A helical minibinder against an MGMT family protein

The target is an MGMT family protein from Actinomycetes, and the chain used here may be a single domain of it.

Target sequence: MDREEYVEAVLVAVESIPAGSVATYGDIAAFVGQGGPRQVGAIMREYGGGVPWWRVIRASGIPADEVVDQQLQLLRGDGVRVTNGKINLRQVRWDPEEES

The site is mostly helical. One side presents the target's acidic E4, E8 and E15, with L11 and V12 among them. In the middle, a loop from G49 to P52 leads into W53, W54 and R55, and on the other side lies a helical stretch carrying Q70, Q73, L74 and G77. The binder has 83 residues and meets this surface with its first and second helices.

Starting binder sequence: EEEEEELFIEISRWYREFYEFFLRLLREFARLGMSKKTVRRLRRAFRAYFYYITKGKLSSEEAIKLLLAVFEELAEEEEEEEQ

Predicted complex (target, then binder):
Amino acid sequence: MDREEYVEAVLVAVESIPAGSVATYGDIAAFVGQGGPRQVGAIMREYGGGVPWWRVIRASGIPADEVVDQQLQLLRGDGVRVTNGKINLRQVRWDPEEES
Amino acid sequence: EEEEEELFIEISRWYREFYEFFLRLLREFARLGMSKKTVRRLRRAFRAYFYYITKGKLSSEEAIKLLLAVFEELAEEEEEEEQ
Repeated sequence: MDREEYVEAVLVAVESIPAGSVATYGDIAAFVGQGGPRQVGAIMREYGGGVPWWRVIRASGIPADEVVDQQLQLLRGDGVRVTNGKINLRQVRWDPEEES
Repeated sequence: EEEEEELFIEISRWYREFYEFFLRLLREFARLGMSKKTVRRLRRAFRAYFYYITKGKLSSEEAIKLLLAVFEELAEEEEEEEQ
């Protein structure tokens, strides 16, 4: 897959996450079938401002410090339960095979 | 601040509601023969307009009107290509 196609595939994957679900960067890489979480993260930093970027988090379940409050508020708007500044990935983790 | 917090909550709500509508439109146009190239161009327009909404520079109502204008423009291009 060339770079332009890969960027589009990552962005489409993120756009496919429904409200109320959350994916890790590794989940996006697996969905696309190419690259790893670092490559997805680089694309999200450069091109992710127009997609629901708040639905993608690190595998640790901890948002990046710079956007923690913003991301949690956006997730609350999605209907994701936020408790003590954290989310429960097991309860909200995106399963794209159920959604397709 | 409170205004910023309310903006983020409204952004996620609008994205949920607006994105569902946008996806239904794309599915209808795909059934009517809209090309994959046109679908990609519409997604790019949506991303740009949504980005401006998140920056407070565009209302969701304005973004919907602009997106519909892009739909019309691209539909005309496909009709011209078929002639």

All structures and all effects on binding described here come from computation, not measurement. Each step makes one or more substitutions in the best design so far and is compared with that design.

The first step is R43L, which makes a far poorer predicted binder. The binder's R43, on the second helix, lies against the target's V12 and forms a salt bridge with its E15. Leucine could suit a neighboring valine but has no charge to offer a glutamate. The model cannot place the variant reliably, and the lost ion pair is a likely reason. The starting design stays.

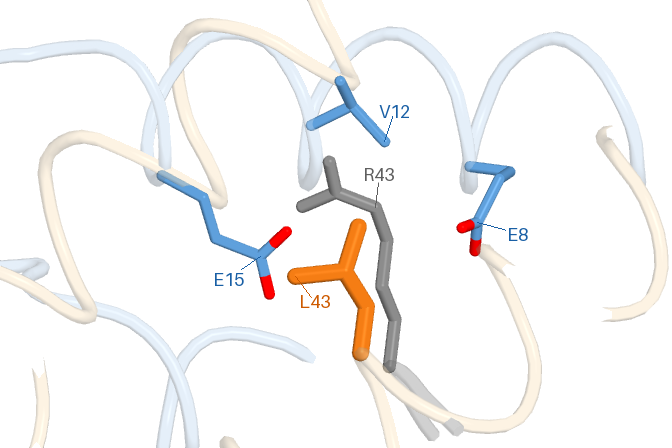
R43L near the target's E8, V12 and E15, with the variant laid onto the earlier pose, the old side chain gray, the new one orange and target residues blue. Only one of the repeated predictions is pictured each time, with dashes for its possible hydrogen bonds; the text follows the consensus of the predictions, so the two can differ.

The next step combines I9Y and R40H, and the result ranks far worse. The binder's I9, on the first helix, only grazes the target's Q73 and G77, while its R40, on the second, rests against the target's E8. Tyrosine may be too bulky for the first position, and histidine, shorter and mostly neutral, may be a weaker partner for a glutamate. The variant has no dependable docking, and the two effects cannot be separated.

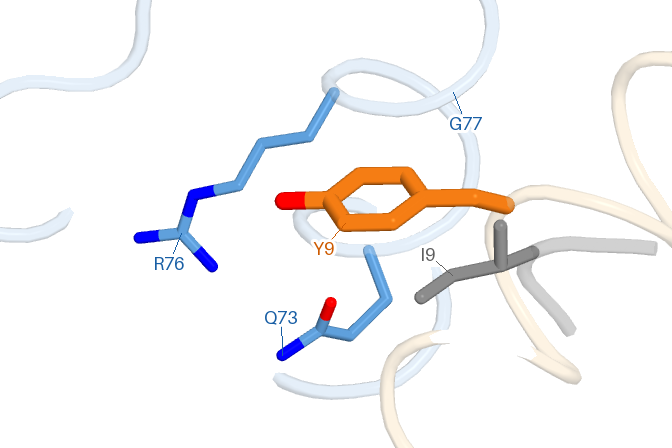
I9Y beside the target's Q73, R76 and G77.

With R43N and F50I together, the design is much less likely to bind, by the model. Asparagine is polar but lacks the reach and charge with which R43 pairs with the target's E15. Isoleucine removes the flat ring that the binder's F50, also on the second helix, lays against the target's G50 and W54. Either loss could account for the uncertain placement of this variant.

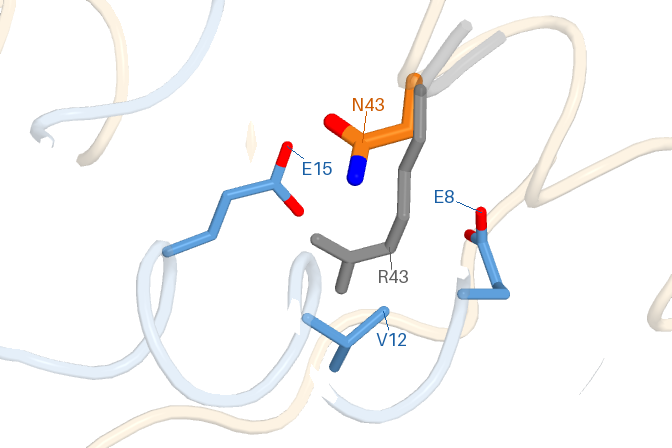
R43N, laid onto the earlier pose, with the target's E8, V12 and E15.

The pair R16Y and F50S is predicted to be severely damaging. On the first helix, the binder's R16 touches the target's A19 and hydrogen-bonds to the backbone of G77, whereas tyrosine holds no lasting contact. Serine at position 50 still meets the target's G50 but no longer W54, and the binder's S12 loses its contact with the target's L74. The interface thins in several places, so neither substitution can be singled out.

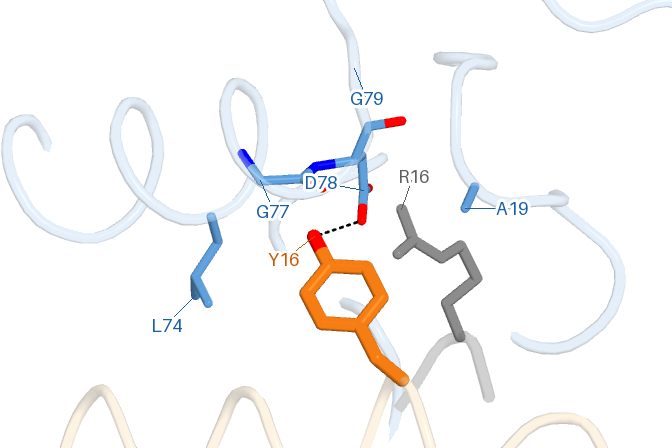
R16Y with the target's A19, L74, G77, D78 and G79.

Substituting R47H gives a far lower predicted affinity. From the second helix, the binder's R47 forms salt bridges with both E8 and E15 of the target and lies against L11, G50 and V51. Arginine suits such a place because its long stem can cover nonpolar surface while its broad, charged tip serves two carboxylates. Histidine probably does neither well, and the model finds no convincing arrangement for the complex.

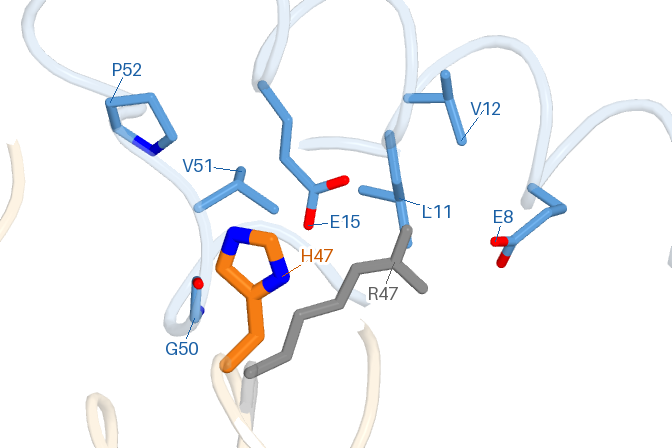
R47H, laid onto the earlier pose, among the target's E8, L11, V12, E15, G50, V51 and P52.

After Y15L, the design ranks far worse. The binder's Y15, on the first helix, sits against the target's P52 and W54, and both proline and tryptophan are good partners for an aromatic ring. Leucine keeps no consistent contact. The binder's Y19 picks up P52, but its I11 loses the target's L74 and its S12 loses G77. The tyrosine appears to help seat the whole helix, a job for which hydrophobicity alone is not enough.

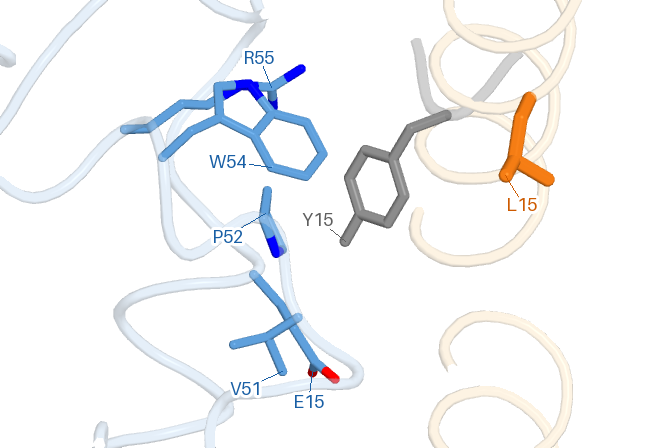
Y15L with the target's E15, V51, P52, W54 and R55.

The substitution T54I yields a better predicted binder. The binder's T54, on the second helix, only brushes the target's G49, while isoleucine reaches the target's W53. Both side chains are branched at the beta carbon, but isoleucine is longer and has no hydroxyl, so the gain plausibly comes from added nonpolar contact with the tryptophan. This variant becomes the best design so far, and subsequent steps start from it.

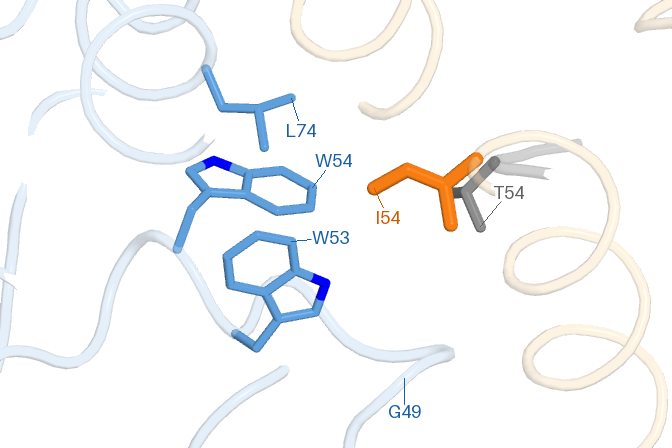
T54I with the target's G49, W53, W54 and L74.

Making Y15M and R43L in that design leaves it far less likely to bind, by the model. Methionine is flexible but offers no ring to the target's P52 and W54, and leucine again removes a salt bridge to the target's E15. No reliable complex emerges. R43L alone had a similar effect earlier, so this step says little about methionine itself.

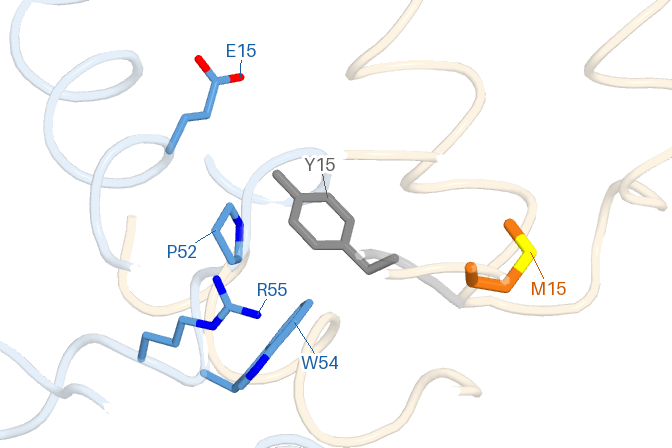
Y15M, laid onto the earlier pose, with the target's E15, P52, W54 and R55.

For R47V, predicted affinity is much lower. Valine is nonpolar, like the target's L11 and V51, but it is short and cannot replace the salt bridges to E8 and E15. The variant's position on the target is left unresolved, which suggests that the nonpolar neighbors do not make up for the missing length and charge.

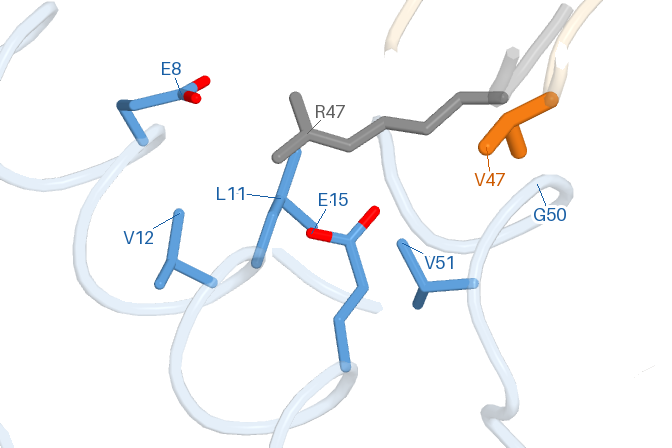
R47V, laid onto the earlier pose, with the target's E8, L11, V12, E15, G50 and V51.

R47H is then tried with I54 present, and it ranks far worse than the best design so far. As before, the arginine that links the target's E8 and E15 is gone and the docking becomes uncertain. The added contact with the target's W53 evidently does not compensate.

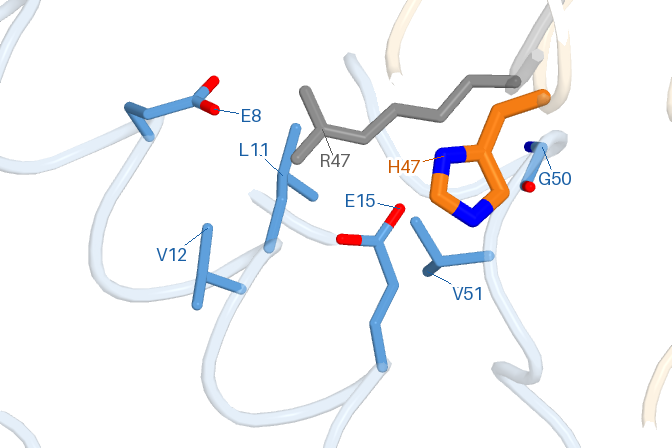
R47H in the I54 design, laid onto the earlier pose, with the target's E8, L11, V12, E15, G50 and V51.

Reversing a charge on the first helix with R13E gives a poorer predicted binder. The binder's R13 hardly reaches the target's G77, and glutamate actually makes fuller contact with it, so the contacts do not explain the decline. One possibility is that added negative charge is unfavorable near an acidic site. Arginine stays.

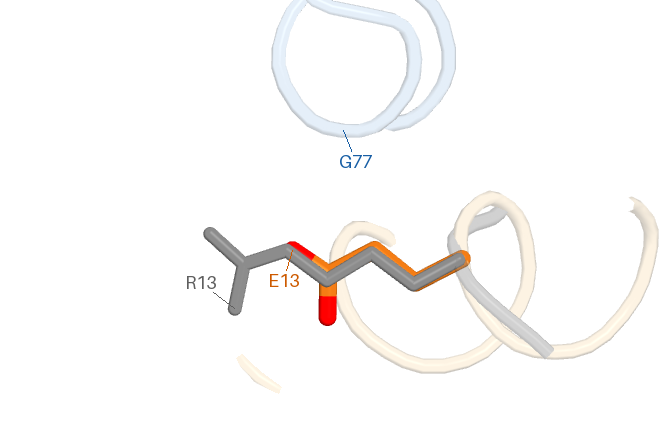
R13E beside the target's G77.

K55Q is predicted to be tolerated, ranking about level with the best design so far. Neither lysine nor glutamine at this position on the binder's second helix keeps any contact with the target, which fits the neutral result. The substitution is not carried forward.

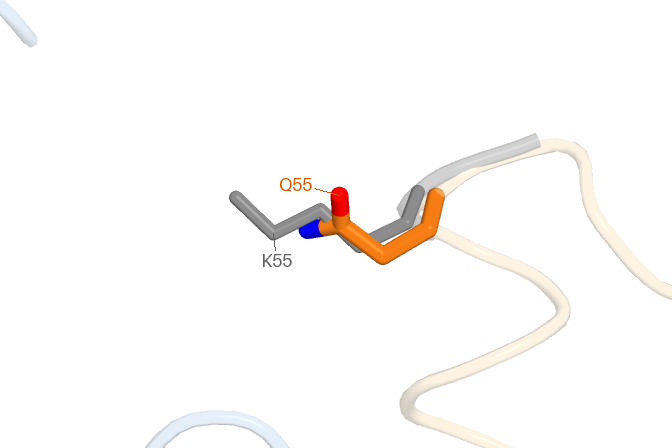
K55Q, with no target residue close enough to be drawn.

A step with R43A and I54T makes the design a much poorer predicted binder. Alanine gives up the arginine's contact with the target's V12 and its salt bridge to E15, while the return to threonine removes the side chain that reached W53. The model no longer settles on a placement. The starting design docks well defined with threonine, so the arginine is the likelier cause of that, although this step does not isolate it.

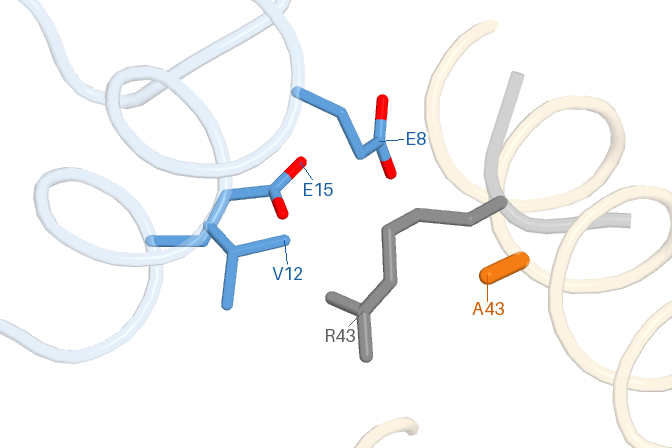
R43A, laid onto the earlier pose, with the target's E8, V12 and E15.

Together, F8Y and S12T on the first helix are predicted to be strongly damaging. Tyrosine meets the same target residues as the binder's F8, namely Q70, Q73 and L74. The visible change is at position 12, where serine in the best design so far hydrogen-bonds to the target's D78 and to the backbone of L74 and D78. Threonine still touches L74 and G77, but trades those bonds for one to the backbone of G77. Its extra methyl group may be awkward so close to the target's main chain, though the tyrosine's hydroxyl may also carry a cost.

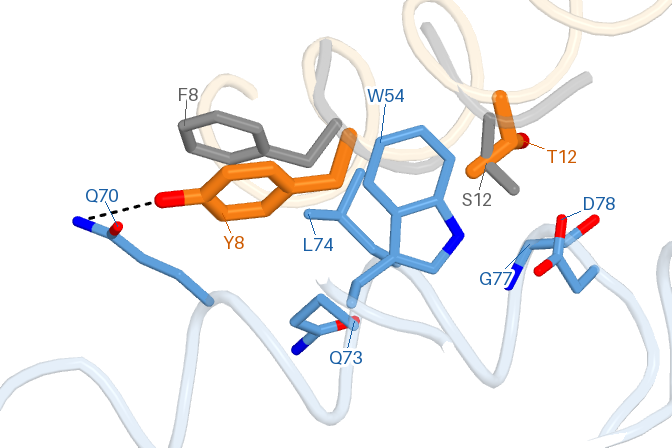
S12T and F8Y with the target's W54, Q70, Q73, L74, G77 and D78.

With R44G, the design ranks far worse. In the best design so far, the binder's R44 forms a salt bridge with the target's E4. Glycine removes that pairing and also tends to destabilize a helix, here the one that carries R43 and R47. Either effect could explain why the model fails to dock the variant with any certainty.

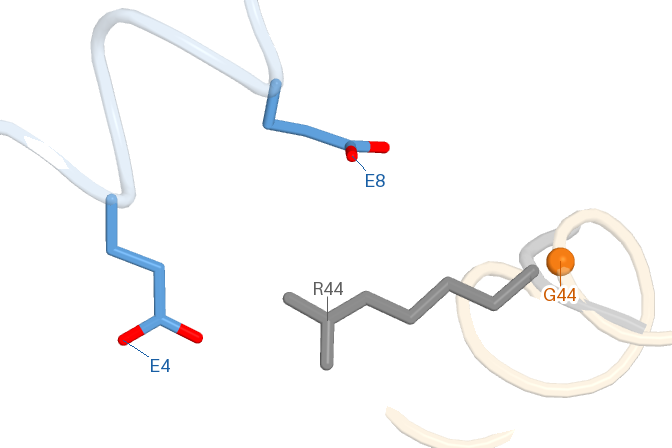
R44G, laid onto the earlier pose, with the target's E4 and E8.

The combination of E4K and Y15F lowers predicted affinity sharply. The binder's own E4, on the first helix, makes only a glancing contact with the target's Q73. Phenylalanine keeps the ring that Y15 presents to the target's P52 and W54 and lacks just the hydroxyl. The earlier contacts offer no clear reason why the variant cannot be placed reliably, and either the charge reversal or the missing hydroxyl could be responsible.

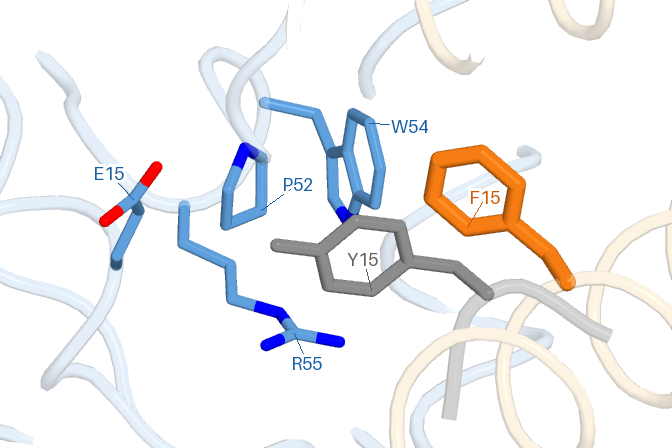
Y15F with the target's E15, P52, W54 and R55.

The step that pairs E5A with F8L is predicted to be advantageous. On the first helix, alanine touches the target's Q73 as glutamate did, and leucine meets Q70, Q73 and L74 as phenylalanine did. With the partners unchanged, the contacts do not explain the gain. Alanine favors a helix and removes a negative charge, and leucine may fit more comfortably against the target's L74, but neither substitution is tested alone. Both are kept.

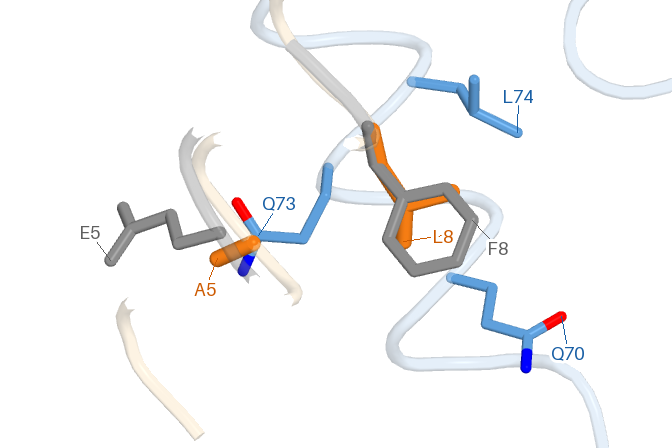
F8L and E5A with the target's Q70, Q73 and L74.

This design, which carries E5A, F8L and T54I, is the best overall. It is a better predicted binder than the starting design, and its interface is modelled with confidence.

Final binder sequence: EEEEAELLIEISRWYREFYEFFLRLLREFARLGMSKKTVRRLRRAFRAYFYYIIKGKLSSEEAIKLLLAVFEELAEEEEEEEQ

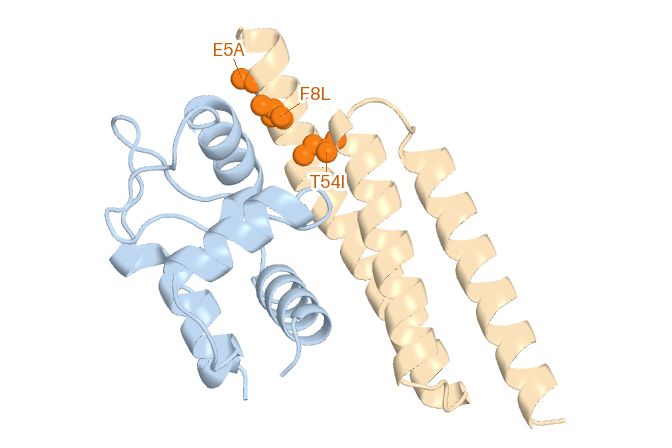
The whole final complex, with the target pale blue, the binder pale orange and the side chains that differ from the start as orange spheres.

Against this target, the predictions favor a row of arginines on the binder's second helix, facing the target's glutamates. R47 spans E8 and E15, R43 pairs with E15 and R44 pairs with E4. Each ranks far worse when replaced alone, so short or uncharged side chains are best avoided there. The binder's R40 also lies against E8, though it is changed only in a pair.

In the middle of the site, the predictions favor aromatic rings against the target's W54 and the loop before it. Tyrosine at binder position 15 is strongly preferred to leucine, and phenylalanine at 50 is supported less directly, by paired substitutions. Isoleucine is preferred to threonine at binder position 54, although its contact with the target's W53 is not a steady feature of the final model.

Along the target's Q70 to G77 stretch, the favored first helix has compact side chains: alanine at 5 together with leucine at 8, and serine at 12 to hydrogen-bond to the target's backbone. The predictions count against glutamate at binder position 13 and against tyrosine at 8 combined with threonine at 12, while position 55, clear of the target, accepts either lysine or glutamine.